The target is the UPF0311 protein RSSM_05700 from Pirellulaceae, or possibly one domain of it: MIDYKMEHLFSYTATIGGPEIVGPVAGGVRVNFNLTGGEVTGEKVQGTILPAGGDWLLMRSDGIAEVDVRLTIRTDDEALLNMHYHGMADLGENGFEEFMAGRAPVPGTALRIFPRFHVAAEKYLWLNRLACIGVGEAHVDFAGESKMLFDIYAVK

The starting design is a minibinder of 91 residues: DDDDDEEDELRRMLRILLNQFKQFAEDDGDEGDEVVALLRRFLDNNDDDAEDAIAKLRALLRRTSNSQFKFILRMAISILEAYYRQRRRRQ

This is the structural model for those sequences.
């Protein structure tokens, strides 16, 4: 078994709007959500999430929601950090049916992600070299604004 | 057969939505009833009415302000469009 450590990098909240239904594809239904904002807190990274980007979600017929998100962080010192992540939430055996019916998952639904960064600003270049995981919760509201909360860790 | 599997999945999705529209009909009345009748007819009889069904659902979508009802209407329309395209490819 290979040893590892997890180092907390930053936490964030994101707000998202939508949904915009793309429709049925192989294995499920694709729905897009748009980033509307957010806040980033951490010792080395602080800022906001730009109201640009989105989640190209695949709601799988087996109850797994696959997220595919691109977003940009504007740091307090005005750097732009692109973040791209994939991940999943297990909505349970009835998750597909509930999603199709427009019923939001239970508040605080666990979400696990694998972010990567693409950054040019010198102060933040270290982000480009990390293998990361995110541990988070989804608070979905199809009638209004949803929130995603995440703690982001480097796996070392 | 991949075409048969795709059609079966689309029909399953439509049945999920039919059940949800039945709940809307019980709670909110006439608009839910209209969709239930339309989807039931489509599922029971024939895909030849898909264009008419889509047009009727789009008209309903323009009239409603309920966010959940809008979501399931949009979902139903997208699935009917996929079903129609799949059927046209087989002809």
């Amino acid at each position: 078994m290979i040893d590892y450590k997890m180092e907390h990098l930053f936490s964030y909240t994101a707000t998202i709007g939508g949904p915009e239904i793309v429709g049925p594809v192989a294995g499920g239904v694709r729905v897009n959500f748009n980033l509307t904002g957010g806040e980033v807190t951490g010792e080395k990274v602080q800022g906001t999430i730009l109201p640009a980007g989105g989640d190209w979600l695949l709601m799988r017929s087996d109850g797994i929601a696959e997220v595919d998100v691109r977003l940009t962080i504007r740091t307090d010192d005005e750097a732009l950090l692109n973040m791209h992540y994939h991940g999943m939430a297990d909505l349970g055996e009835n998750g597909f049916e509930e999603f199709m019916a427009g019923r939001a998952p239970v508040p605080g639904t666990a979400l696990r992600i694998f972010p990567r960064f693409h950054v040019a600003a010198e102060k933040y270049l270290w982000l480009n070299r990390l293998a990361c995981i995110g541990v988070g919760e989804a608070h979905v509201d199809f009638a209004g604004e949803s929130k995603m909360l995440f703690d982001i860790y480097a796996v070392k | 057969d991949d075409d048969d599997d795709e059609e079966d999945e689309l029909r399953r999705m439509l049945r999920i939505l039919l059940n949800q529209f039945k709940q809307f009909a019980e709670d909110d009345g006439d608009e839910g009833d209209e969709v239930v009748a339309l989807l039931r007819r489509f599922l029971d009889n024939n895909d030849d009415d898909a264009e008419d069904a889509i047009a009727k659902l789009r008209a309903l979508l323009r009239r409603t302000s309920n966010s959940q009802f809008k979501f399931i209407l949009r979902m139903a329309i997208s699935i009917l469009e996929a079903y129609y395209r799949q059927r046209r490819r087989r002809q």

The site combines a largely nonpolar strand surface of the target, including Ile21, Pro24, Gly28 and Val29, with a helix carrying Phe96, Glu97, Phe99, Met100 and Ala101. Target loops add Pro19, Ser61, Gly102, Arg103 and Ala143. The binder meets this surface with helices 1 and 4, from which Met13 and Met75, respectively, reach both the strands and the helix of the target. All structures and binding effects described here are computed rather than measured, and would need to be confirmed by experiment.

The first variant, F71Q, is predicted to be severely damaging. In the starting design, Phe71 on binder helix 4 lies against target Pro19, Ile21, Phe99 and Gly102. With glutamine there, the binder can no longer be placed on the target with confidence. A smaller, polar amide is probably a poor substitute for an aromatic ring on this hydrophobic patch, and the starting design remains the running best.

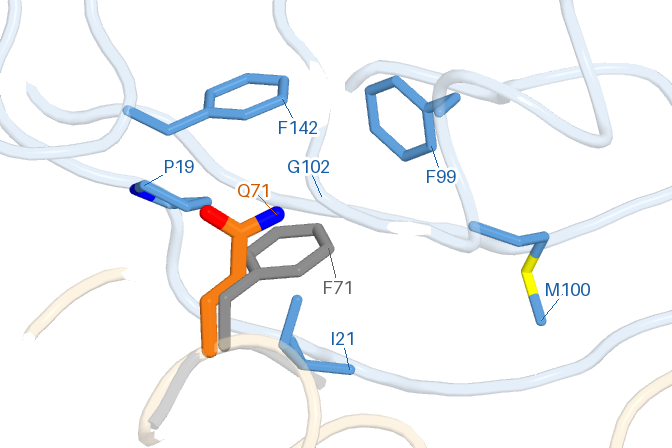
F71Q is shown with the old side chain in gray, the new one in orange, and target Pro19, Ile21, Phe99, Met100, Gly102 and Phe142 in blue. Here and below, any dashes link polar atoms that lie close in one sampled model; a bond that most other predictions lack is treated as absent in the text.

S78N leaves predicted affinity essentially unchanged. Ser78 on binder helix 4 only grazes the target strand from Ile21 to Pro24, whereas the longer asparagine rests against Ile21 and Gly23. Contact made by a polar group without a hydrogen bond may be worth little, and serine stays.

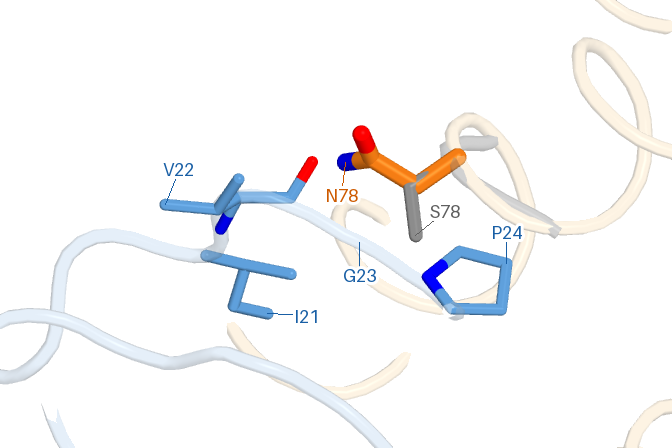
S78N is shown beside target Ile21, Val22, Gly23 and Pro24.

With I16F and Q20M together in helix 1, the modelled interface deteriorates. Binder Ile16 touches target Phe96 and Glu97, but phenylalanine retains only Glu97. Methionine at position 20 preserves the contact with target Ala101 while giving up the hydrogen bond to Arg103, and binder Arg12 also leaves target Phe96. The cost cannot be assigned to either substitution, and both are discarded.

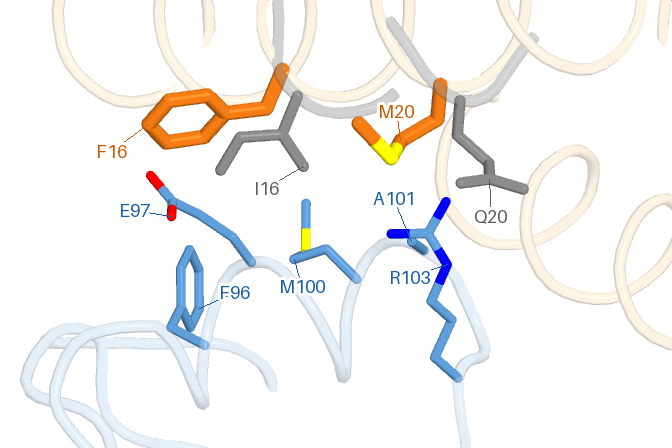
I16F and Q20M are shown with target Phe96, Glu97, Met100, Ala101 and Arg103.

R12K is predicted to be tolerated. Arg12 on binder helix 1 leans on target Phe96, while lysine finds no lasting partner; elsewhere, binder Phe71 gains contact with target Met100. The arginine contact appears dispensable, but the variant offers no advantage and is not kept.

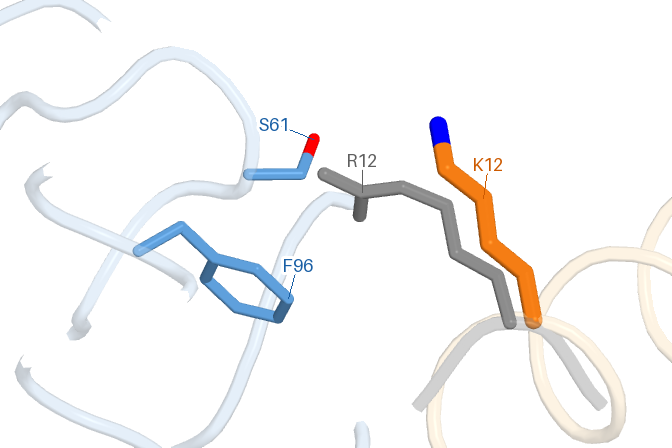
R12K is shown near target Ser61 and Phe96.

The variant Q20N is level with the running best by the score. The shorter amide still touches target Ala101 and hydrogen bonds to Arg103, which may explain the similar result. Binder Arg12 and Ala82 lose their respective contacts with target Phe96 and Pro24 at no evident net cost. The running best is unchanged.

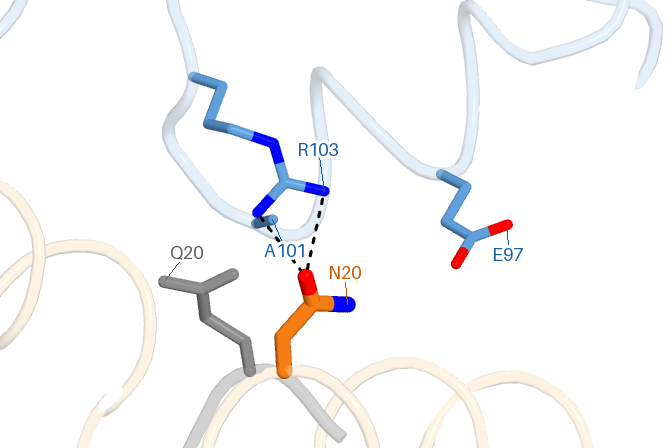
Q20N is shown with target Glu97, Ala101 and Arg103.

Q23E has no appreciable effect on predicted binding. Gln23 on binder helix 1 scarcely reaches target Arg103, whereas glutamate forms a salt bridge with it. The attraction may be offset by the cost of drawing charged groups away from water, and the substitution is not adopted.

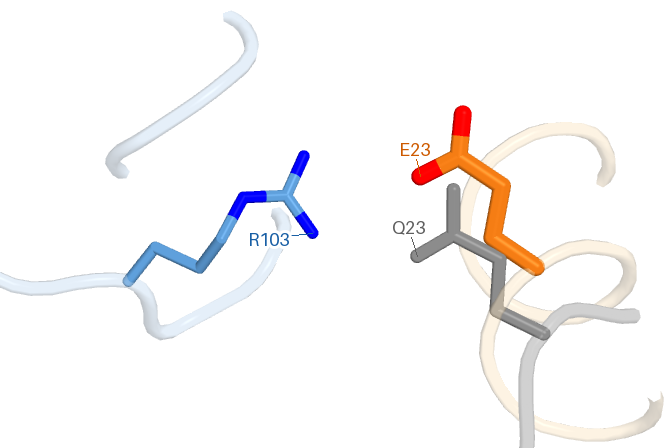
Q23E is shown next to target Arg103.

Q68P is predicted to be neutral. Gln68 on binder helix 4 hydrogen bonds to the backbone of target Ala101 and lies against Gly102. Proline exchanges these interactions for contact with target Ala143, and binder Leu17 loses contact with target Met100. The contacts do not explain why these losses cost so little. Glutamine is retained.

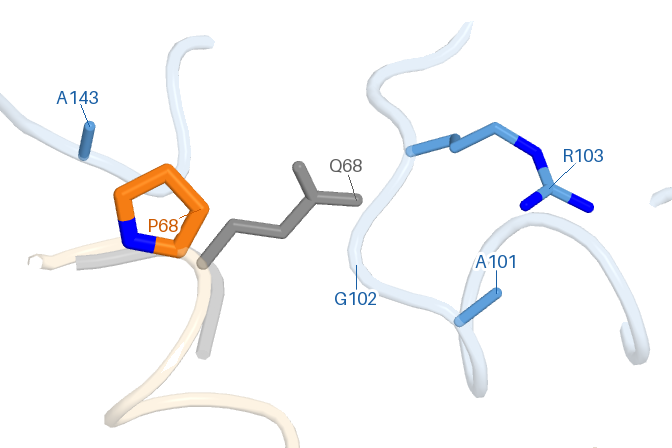
Q68P is shown among target Ala101, Gly102, Arg103 and Ala143.

When E6Y and R74K are introduced together, predicted affinity increases. Glu6 on binder helix 1 has no stable contact with the target, but tyrosine hydrogen bonds to the backbone of target Pro24. On helix 4, arginine and lysine at position 74 both merely brush target Ile21. The new bond is a plausible source of the gain, although neither substitution is tested alone. This variant becomes the running best.

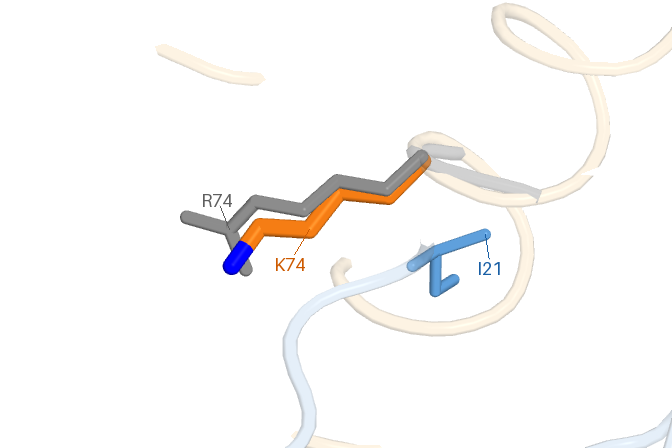
R74K is shown beside target Ile21.

The pair L17V and F71L is predicted to impair binding. On binder helix 1, the shorter valine hardly reaches target Met100, against which leucine rested. Binder Leu71 keeps target Pro19 and Ile21 and adds Phe142, but loses Phe99 and Gly102. Neighbouring contacts shift too: the hydrogen bond from binder Gln68 moves from the backbone of target Ala101 to that of Gly102, binder Met75 loses target Val29, and binder Ile16 gains target Met100. The smaller side chains probably fill the interface less well, though their effects cannot be separated, and neither is kept.

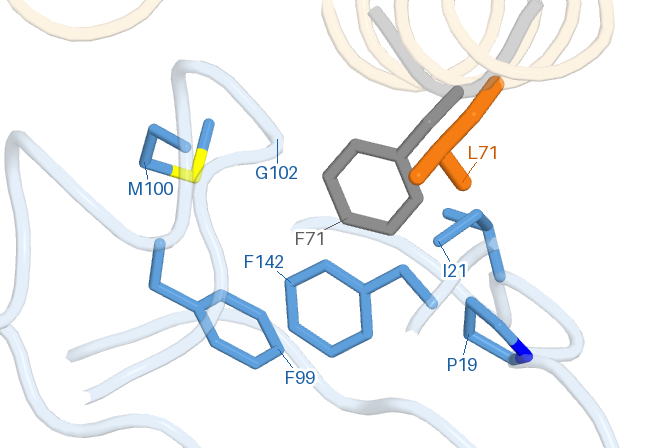
F71L is shown with target Pro19, Ile21, Phe99, Met100, Gly102 and Phe142.

With Q20A, the modelled interface improves. Alanine maintains contact with target Ala101 without the hydrogen bond to Arg103, while binder Ile16 and Phe71 both gain contact with target Met100. A small residue that favors helix formation may let the surrounding hydrophobic groups settle closer. This would fit the lack of benefit from asparagine and from the pair containing methionine. Ala20 is carried forward.

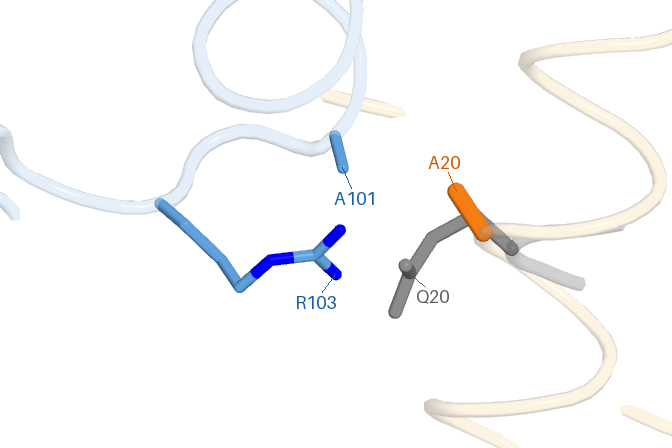
Q20A is shown with target Ala101 and Arg103.

The variant combining S67A and F71M, both in helix 4, is inferior by the score. Binder position 67 touches target Ala143 as either serine or alanine. Methionine at position 71 retains target Pro19, Phe99 and Gly102 and picks up Phe142, but loses Ile21 and Met100. A flexible chain may cover this patch less fully than a flat ring, although a cost from S67A cannot be excluded. The running best stands.

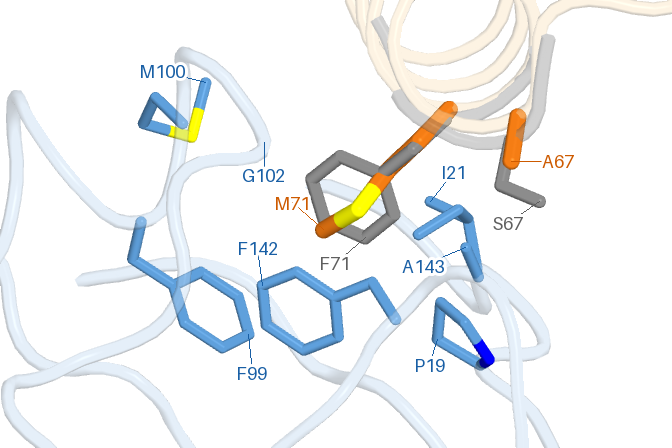
S67A and F71M are shown with target Pro19, Ile21, Phe99, Met100, Gly102, Phe142 and Ala143.

F71Q is then made on the current running best, and predicted affinity decreases. This time the binder can be placed, with its Gln71 touching target Pro19 and Phe142 but no longer Ile21, Phe99, Met100 or Gly102. A new hydrogen bond from binder Glu9 to the backbone of target Gly27 apparently fails to compensate for the lost packing, so phenylalanine stays.

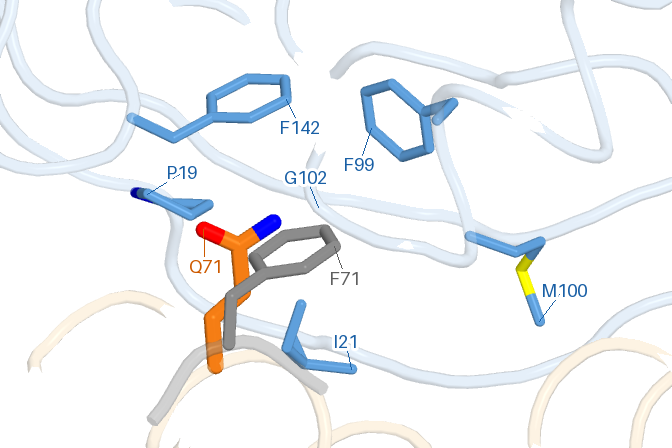
F71Q is shown amid target Pro19, Ile21, Phe99, Met100, Gly102 and Phe142.

R12N is predicted to be tolerated, without benefit. Binder Arg12 by now makes only glancing contact with target Ser61 and Phe96, and asparagine makes none that persists. As with lysine, the result suggests that this position contributes little, and arginine remains.

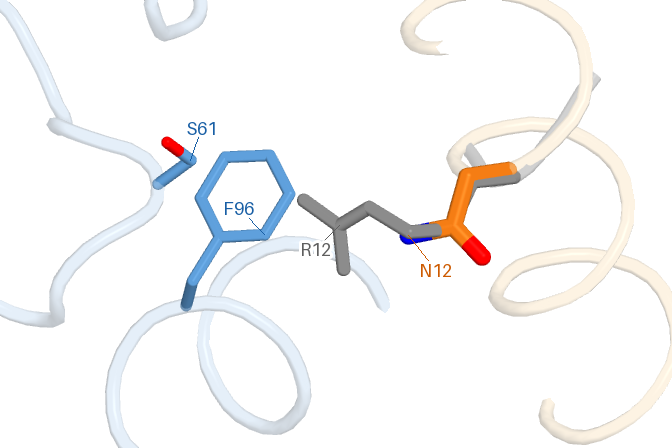
R12N is shown near target Ser61 and Phe96.

I72M is predicted to be advantageous. Both isoleucine and methionine at this position in binder helix 4 rest on target Ala101, so the contacts alone do not explain the gain. The unbranched methionine may adapt more readily to the surface of the target helix. It is incorporated into the running best.

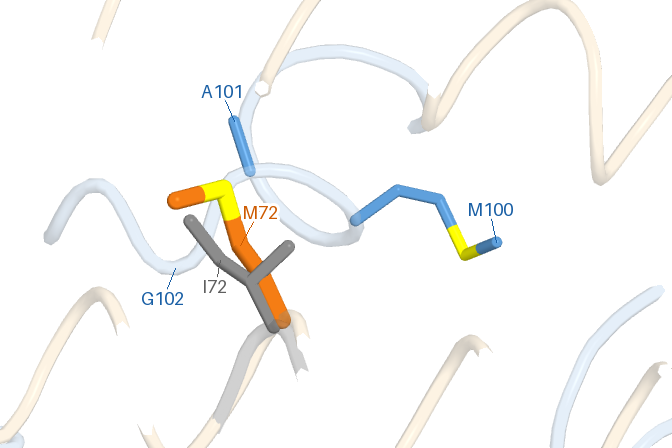
I72M is shown with target Met100, Ala101 and Gly102.

With S78E, predicted affinity stays about the same. Glutamate lies against target Ile21 and Gly23, on the strand that binder Ser78 only skims. As with asparagine, extending a polar side chain onto this nonpolar surface seems to bring no net reward, and serine is retained.

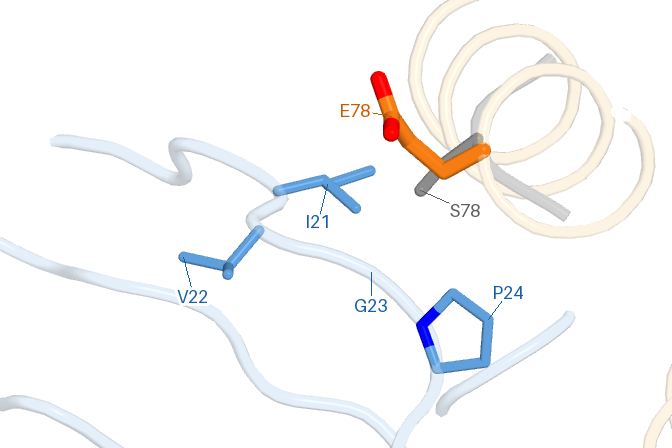
S78E is shown beside target Ile21, Val22, Gly23 and Pro24.

The best design overall carries E6Y, Q20A, I72M and R74K: DDDDDYEDELRRMLRILLNAFKQFAEDDGDEGDEVVALLRRFLDNNDDDAEDAIAKLRALLRRTSNSQFKFMLKMAISILEAYYRQRRRRQ

It is far superior to the starting design by the score, and its interface is predicted with confidence. In this model, binder Gln23 hydrogen bonds to target Arg103. The earlier bond from binder Tyr6 is not among the final contacts, leaving its importance uncertain.

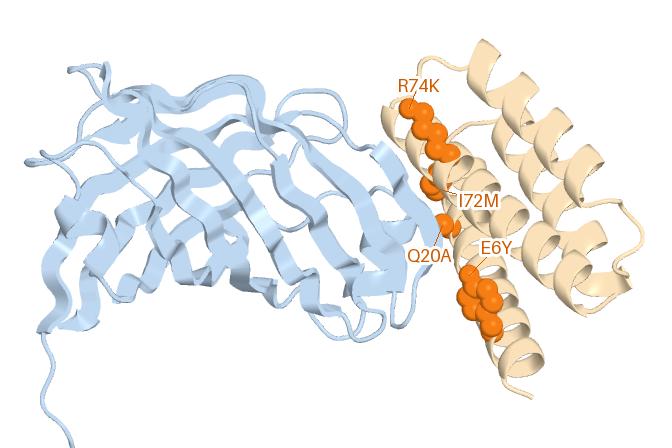
The final complex is shown with the target in pale blue, the binder in pale orange, and side chains that differ from the start as orange spheres.

For this target, the predictions favor a closely fitted, mainly hydrophobic face. Binder Phe71 spans target Pro19, Ile21, Phe99, Met100 and Gly102, and every variant replacing it, alone or in a pair, is predicted to bind less well. Nonpolar binder residues Met13, Ile16, Leu17 and Met75 cover the target helix and adjoining strands, while Leu10, Ile79 and Ala82 gather around target Pro24, although none of these is tested individually. Opposite target Ala101, the predictions prefer a small alanine at binder position 20 and a flexible methionine at 72; Tyr6 and Lys74 are supported only as a pair. They argue against a polar residue at 71, against shrinking 17 and 71 together, and against combining phenylalanine at 16 with methionine at 20. Binder positions 12, 23, 68 and 78 accept the substitutions tried, but an added salt bridge or extra contact from a polar side chain there brings no predicted gain.